# Designing a minibinder for a ribbon-helix-helix protein

One leucine, set on a helix of the target, anchors a greasy patch where the first and second helices of a 78-residue minibinder meet it. The target is a ribbon-helix-helix domain-containing protein from Alphaproteobacteria, and the sequence shown may be one domain of it. All structures and binding outcomes here are computer predictions, not measurements.

Target sequence: MMCRILTRREHDRFLKVTRSIRIAGHSTSIRLEAAFWETLDDMATVEGVPRARLIEQLHYEAVERHGVATSLASMLRTVCLLYQQEKIRAAPSTAEAGLIRN

Starting binder: SDIEDEVIDLLILVINFFSEILDAILNGDEEYDFTADMVRIVYEDIIKAAEEFEENEDIRELVKLLKYYYNQLMEAYQ

Co-folded model of the target and the binder:
Amino acid sequence: MMCRILTRREHDRFLKVTRSIRIAGHSTSIRLEAAFWETLDDMATVEGVPRARLIEQLHYEAVERHGVATSLASMLRTVCLLYQQEKIRAAPSTAEAGLIRN
Amino acid sequence: SDIEDEVIDLLILVINFFSEILDAILNGDEEYDFTADMVRIVYEDIIKAAEEFEENEDIRELVKLLKYYYNQLMEAYQ
């Protein structure tokens, strides 16, 4: 039964895609599901910056907080999931869309 | 509805994510480095969003699967 639900919704969105991103002068390979790359693109559009710049900013913010106990990929997945949850919470109100841009 | 579909898609992503973390812990994969607190935060947020749609059968089934992986993860972190 669960396999049917996952298969019914399964698209190329869950395929893992590897991209090379330059962070602080270092080339870093990041492997994420396509849905997370789409989420990062959406976040980057909202922030008005290129995706690579967004990822670099998220990386530095994670390092500064000393909460970086996870790989860059794991941190990006977490941020994407929290962003998507916030969008769902804001969907009933147009005014809440502004909070995402903070 | 669009919102229910978004909740379903997010549940599937979180389930896949928890499954990947569990596999990493059980295989001793050091590429994974994710805390129980981060897992709990993600879990609690999606459960709260899903509770508004408990009439949706697909969401109910996905929540069951998510709870299974969450419990497995919390046990693995002990």

That leucine is the target's Leu81, and the surrounding site mixes hydrophobic side chains with arginines and other polar residues. Each variant alters the binder and is compared with the running best, initially the starting design.

## 1. Position 33

Binder Asp33, in a loop, only grazes target Thr70 and Ser71. What does glutamine in its place do?

Result: The variant ranks about the same and is not kept. Glutamine merely brushes target Ser71, so the charge at this edge seems to matter little.

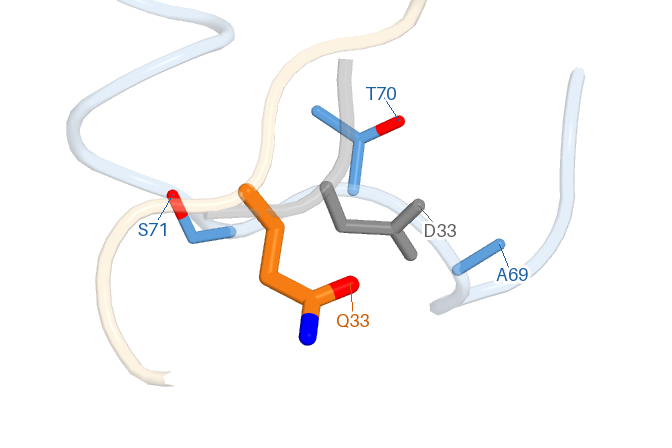
Glutamine (new side chain, orange) in place of binder Asp33 (old side chain, gray), with target Ala69, Thr70 and Ser71 (blue). Here and below, any dashes link polar atoms that lie close in one sampled model; some don't hold up in repeat predictions, and the text doesn't count them.

## 2. Positions 46 and 61

Binder Ile46, in helix 2, skims target Gln85, while Glu61, in helix 3, rests on target Met2. How does the binder fare with leucine in place of Ile46 and methionine in place of Glu61?

Result: Predicted affinity hardly moves, and neither replacement is kept. Leucine packs on target Gln85 and methionine on target Ile5, but binder Glu6 and Asp45 lose packing, which may offset the gains.

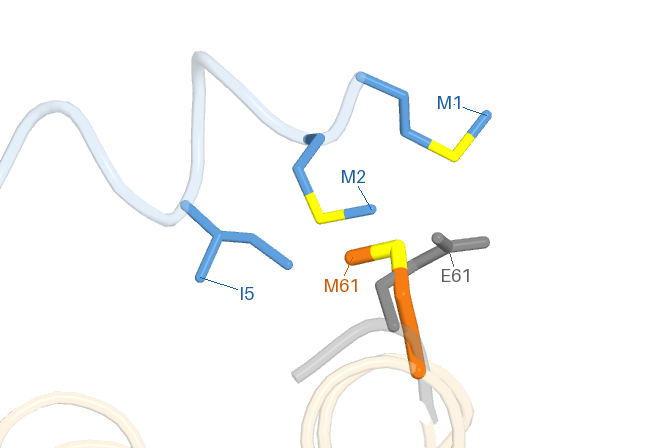
Methionine in place of binder Glu61, with target Met1, Met2 and Ile5.

## 3. Position 13

Binder Leu13, in helix 1, nestles among target Phe14, Ala35, Phe36 and Leu81. What follows from isoleucine in its place?

Result: The variant scores level with the running best, so leucine stays. Isoleucine holds target Ala35 and Phe36 but misses Phe14 and Leu81. Staying hydrophobic may be enough, though the contacts do not explain why the loss costs so little.

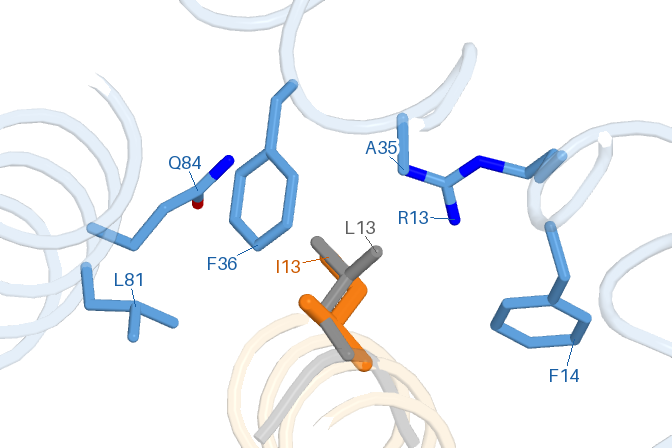
Isoleucine in place of binder Leu13, with target Phe14, Ala35, Phe36 and Leu81.

## 4. Position 45

Binder Asp45, in helix 2, lies against target Gln85. Does methionine in its place change the ranking?

Result: It ranks much as before, and aspartate stays. The longer, nonpolar chain reaches target Leu82 as well as Gln85, but that extra packing apparently adds little.

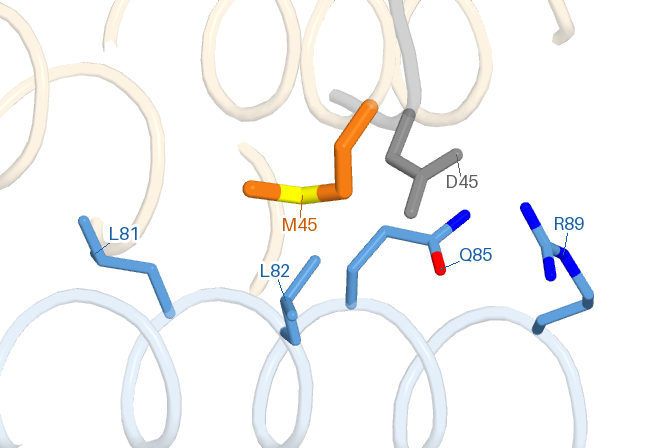
Methionine in place of binder Asp45, with target Leu82, Gln85 and Arg89.

## 5. Position 33

Binder Asp33 has only glancing contact with target Thr70 and Ser71. What happens with alanine in its place?

Result: This replacement is expected to enhance affinity and joins the running best. Alanine itself just grazes target Thr70. Elsewhere, binder Phe17 gains target Ser74, Leu10 trades target Ile88 for Leu81, and Asp5 forms a backbone hydrogen bond with target Arg9. Since glutamine also removes the charge and makes no difference, alanine's small size may be what lets the binder settle.

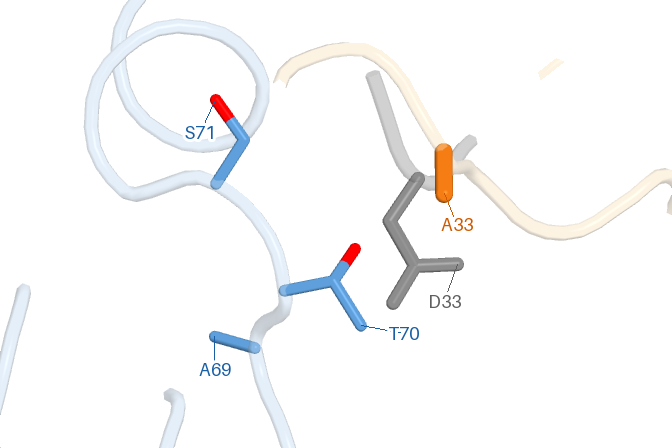
Alanine in place of binder Asp33, with target Ala69, Thr70 and Ser71.

## 6. Position 58

In the running best, Asp58 of helix 3 forms salt bridges with target Arg4 and Arg8. How does glutamine in its place compare?

Result: The variant is predicted to bind more weakly and is set aside. Glutamine finds no lasting partner on the target. A neutral amide cannot form salt bridges, which probably accounts for the decline.

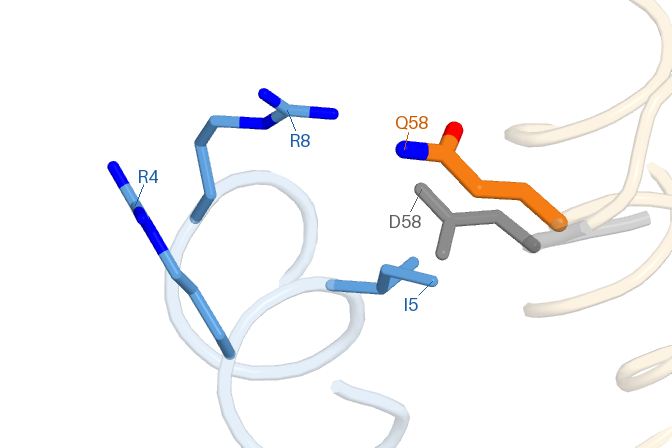
Glutamine in place of binder Asp58, with target Arg4, Ile5 and Arg8.

## 7. Positions 42 and 61

Binder Val42, in helix 2, lightly touches target Thr78, Leu81 and Leu82. Binder Glu61 now packs on target Met1 and forms a salt bridge with Arg4. What comes of isoleucine in place of Val42 with aspartate in place of Glu61?

Result: The pair ranks worse and is dropped. Isoleucine packs on target Thr78 and Leu81, but the shorter aspartate has no steady contact. The binder shifts, and its Asp5 lets go of target Arg9. Either replacement could be responsible.

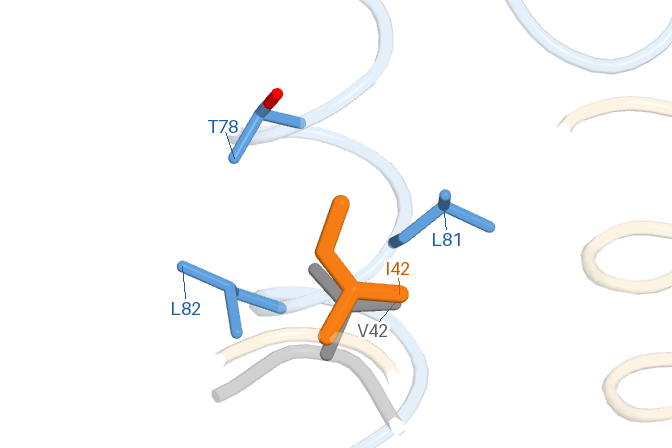
Isoleucine in place of binder Val42, with target Thr78, Leu81 and Leu82.

## 8. Positions 6 and 20

In helix 1, binder Glu6 brushes target Ile88, and Glu20 pairs with target Lys16 while lying near the like-charged target Glu33. What is the effect of glutamine in place of Glu6 and aspartate in place of Glu20?

Result: The variant scores far above the running best and takes over, carrying both replacements. Glutamine packs on target Ile88, and binder Val42 gains target Thr78. Aspartate retains both the salt bridge and the like-charged neighbor. A neutral side chain may sit more comfortably against Ile88, but these modest changes do not explain so large a gain, and neither replacement can be credited alone.

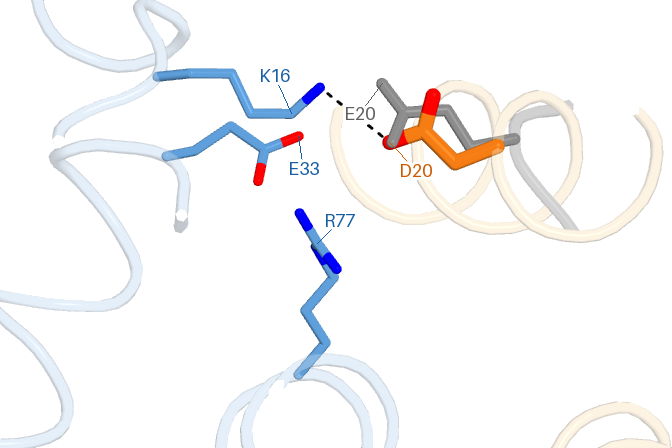
Aspartate in place of binder Glu20, with target Lys16, Glu33 and Arg77.

## 9. Position 17

Binder Phe17, in helix 1, lies across target Ser74, Arg77 and Leu81. How does glutamate in its place fare?

Result: It is expected to reduce affinity sharply, so phenylalanine stays. Glutamate forms a salt bridge with target Arg77 and still touches Leu81, but loses Ser74. The ion pair probably cannot repay the loss of a broad ring and the cost of placing a charge against leucine.

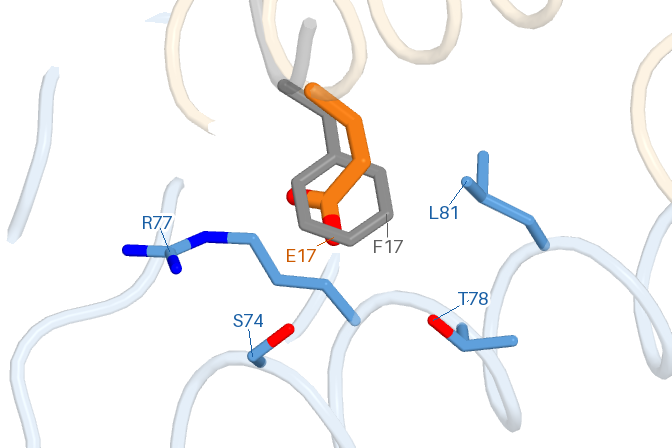
Glutamate in place of binder Phe17, with target Ser74, Arg77, Thr78 and Leu81.

## 10. Position 58

Binder Asp58 bridges target Arg4 and Arg8 and now also packs on Ile5. What does tyrosine in its place do?

Result: The variant ranks far worse and is discarded. Tyrosine retains only the packing on target Ile5, and the binder moves, losing helix 2 contacts with target Thr78 and Leu82. The bulky ring may compound the loss of charge.

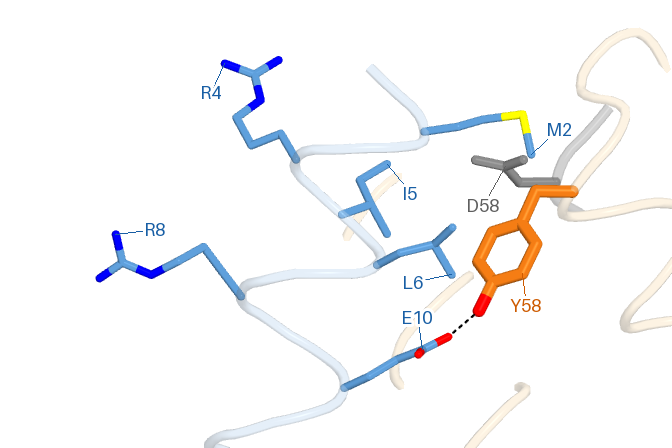
Tyrosine in place of binder Asp58, with target Arg4, Ile5 and Arg8 among the residues drawn.

## 11. Position 31

Binder Glu31, in the loop, rests on target Ser71. Does lysine in its place matter?

Result: Predicted binding is essentially unchanged, and glutamate stays. Lysine only skims target Ser71. Charge reversal is probably tolerated because neither side chain has a charged partner on the target.

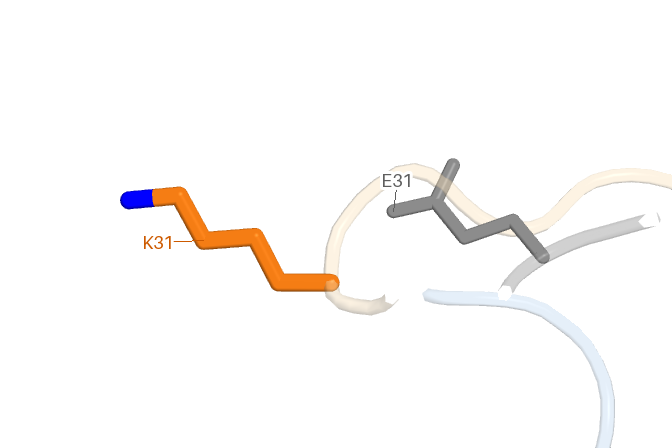
Lysine in place of binder Glu31, with the old binder overlaid on the new pose and no target residue near enough to draw.

## 12. Positions 35 and 58

Binder Thr35, in the loop, grazes target Thr70, and Asp58 engages target Arg4, Ile5 and Arg8. What follows from leucine in place of Thr35 and valine in place of Asp58?

Result: The pair scores below the running best and is not kept. Leucine just brushes target Ser74, while valine packs on Ile5 without salt bridges. The missing charge is the likely cause, given variants 6 and 10, though leucine's share is unknown.

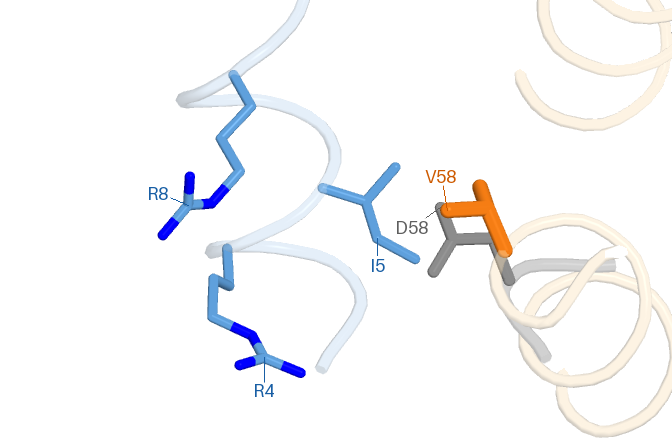
Valine in place of binder Asp58, with target Arg4, Ile5 and Arg8.

## 13. Position 42

Binder Val42 packs on target Thr78. How does isoleucine in its place fare on its own?

Result: It is predicted to bind more weakly, so valine stays. Isoleucine meets target Leu81 instead of Thr78, and binder Asp45 loses target Leu82. One added carbon may disturb the seating of helix 2, and might also have contributed to the decline in variant 7.

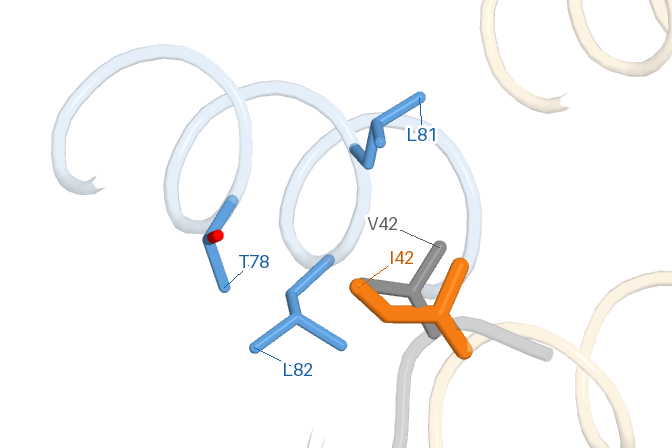
Isoleucine in place of binder Val42, with target Thr78, Leu81 and Leu82.

## 14. Position 58

Binder Asp58 pairs with target Arg4 and Arg8 and touches Ile5. What happens with alanine in its place?

Result: The variant ranks worse and is set aside. Alanine makes no steady target contact. Because even this small side chain falls short, the missing carboxylate is a likelier common cause than crowding for the declines at this position.

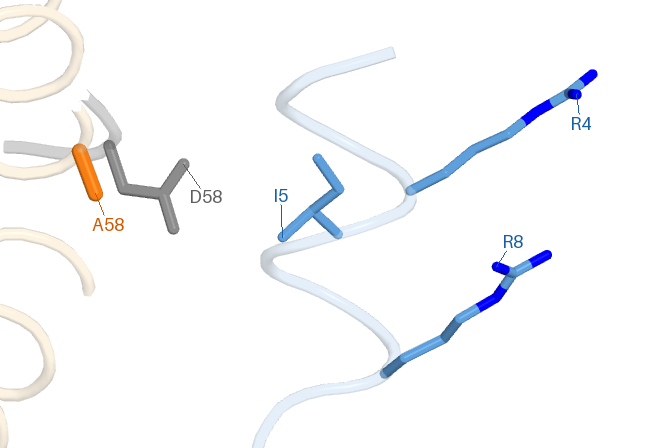
Alanine in place of binder Asp58, with target Arg4, Ile5 and Arg8.

## 15. Position 34

Binder Phe34, in the loop, leans on target His66 in the running best. What is the effect of leucine in its place?

Result: The variant is predicted to bind more tightly and becomes the running best. Leucine packs on target Ser74, binder Ala33 gains a backbone hydrogen bond to that serine, and binder Ile46 packs on target Gln85. The smaller side chain may let the loop lie closer to the target helix.

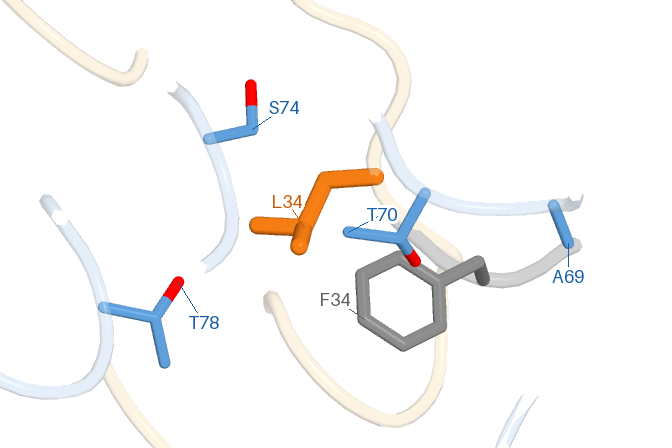
Leucine in place of binder Phe34, with the old binder overlaid on the new pose and target Ala69, Thr70, Ser74 and Thr78 drawn.

## 16. Position 17

Binder Phe17 still covers target Ser74, Arg77 and Leu81. How does aspartate in its place compare?

Result: It scores far below the running best and is discarded. Aspartate touches target Arg77 and Leu81 but forms no salt bridge, and binder Tyr32 and Ala33 lose hydrogen bonds to target Ser74 and Ser71, respectively. As with glutamate, a carboxylate seems a poor substitute for the ring, which may also support the loop.

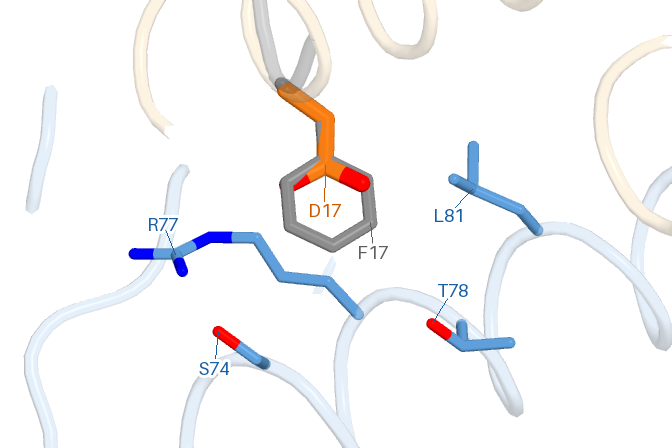
Aspartate in place of binder Phe17, with target Ser74, Arg77, Thr78 and Leu81.

## 17. Positions 25 and 45

Binder Ile25, in helix 1, has no steady target contact, while Asp45 packs on target Leu82 and Gln85. What comes of methionine in place of Ile25 and alanine in place of Asp45?

Result: The ranking is about even, and neither is kept. Methionine also stays clear of the target, and alanine retains only Gln85. Together with variant 4, this suggests that position 45 is permissive.

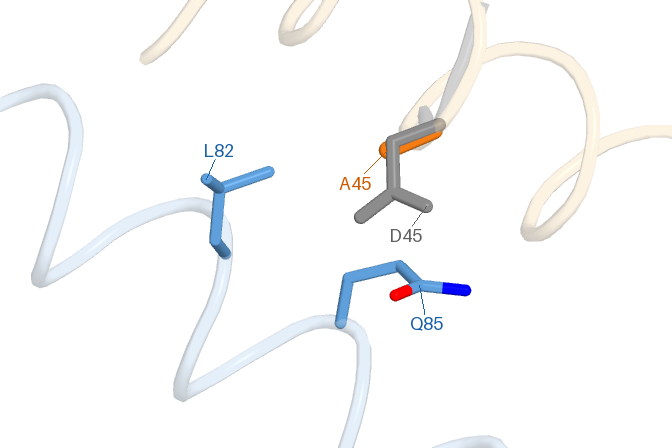
Alanine in place of binder Asp45, with target Leu82 and Gln85.

## 18. Positions 10 and 14

In helix 1, binder Leu10 packs on target Leu81 and Gln85, and Val14 on Leu81. What happens with valine in place of Leu10 and threonine in place of Val14?

Result: Little change in affinity is expected, and the running best stands. Valine packs on target Gln84 and Gln85, while threonine only grazes Leu81. A new salt bridge between binder Asp45 and target Arg89 may offset the thinner packing.

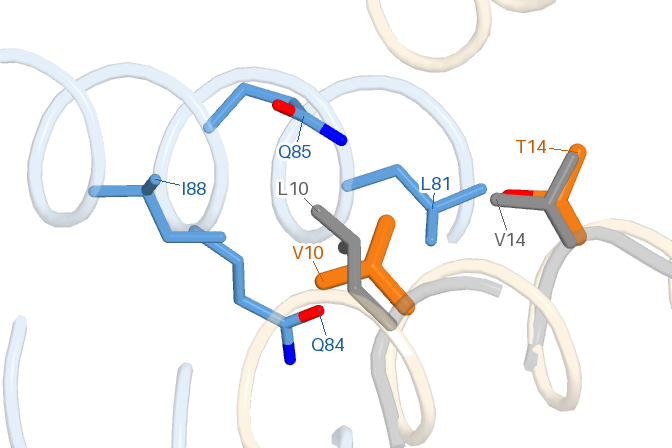
Valine and threonine in place of binder Leu10 and Val14, respectively, with target Leu81, Gln84, Gln85 and Ile88.

## The resulting design

Variant 15 is the overall best, carrying Gln6, Asp20, Ala33 and Leu34. It ranks far better than the starting design, and its interface is predicted with confidence.

Final binder: SDIEDQVIDLLILVINFFSDILDAILNGDEEYALTADMVRIVYEDIIKAAEEFEENEDIRELVKLLKYYYNQLMEAYQ

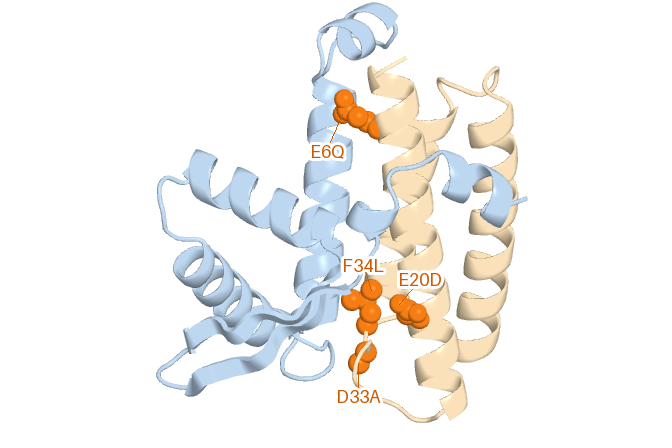
The final complex, with the target in pale blue, the binder in pale orange and the side chains that differ from the start as orange spheres.

## What this target wants

The predictions favor a hydrophobic face on binder helix 1, with phenylalanine at position 17 covering target Ser74, Arg77 and Leu81. Binder Leu10, Leu13 and Val14 complete the packing around Leu81 and tolerate the modest changes tried. In helix 2, valine suits position 42, against target Thr78.

They also favor acidic side chains facing the target's arginines, most clearly binder Asp58 beside target Arg4 and Arg8. Binder Asp5, Asp9 and Glu61 form further modelled salt bridges, though none is tested alone. Gln6 and Asp20 are favored as a pair. In the binder's loop, alanine at 33 and leucine at 34 are preferred, probably because smaller side chains let it approach target Ser71 and Ser74. Positions 31 and 45 appear flexible.

The changes to avoid, by these predictions, are an acid at binder position 17, the larger isoleucine at 42, and a neutral residue at 58, especially the bulky tyrosine.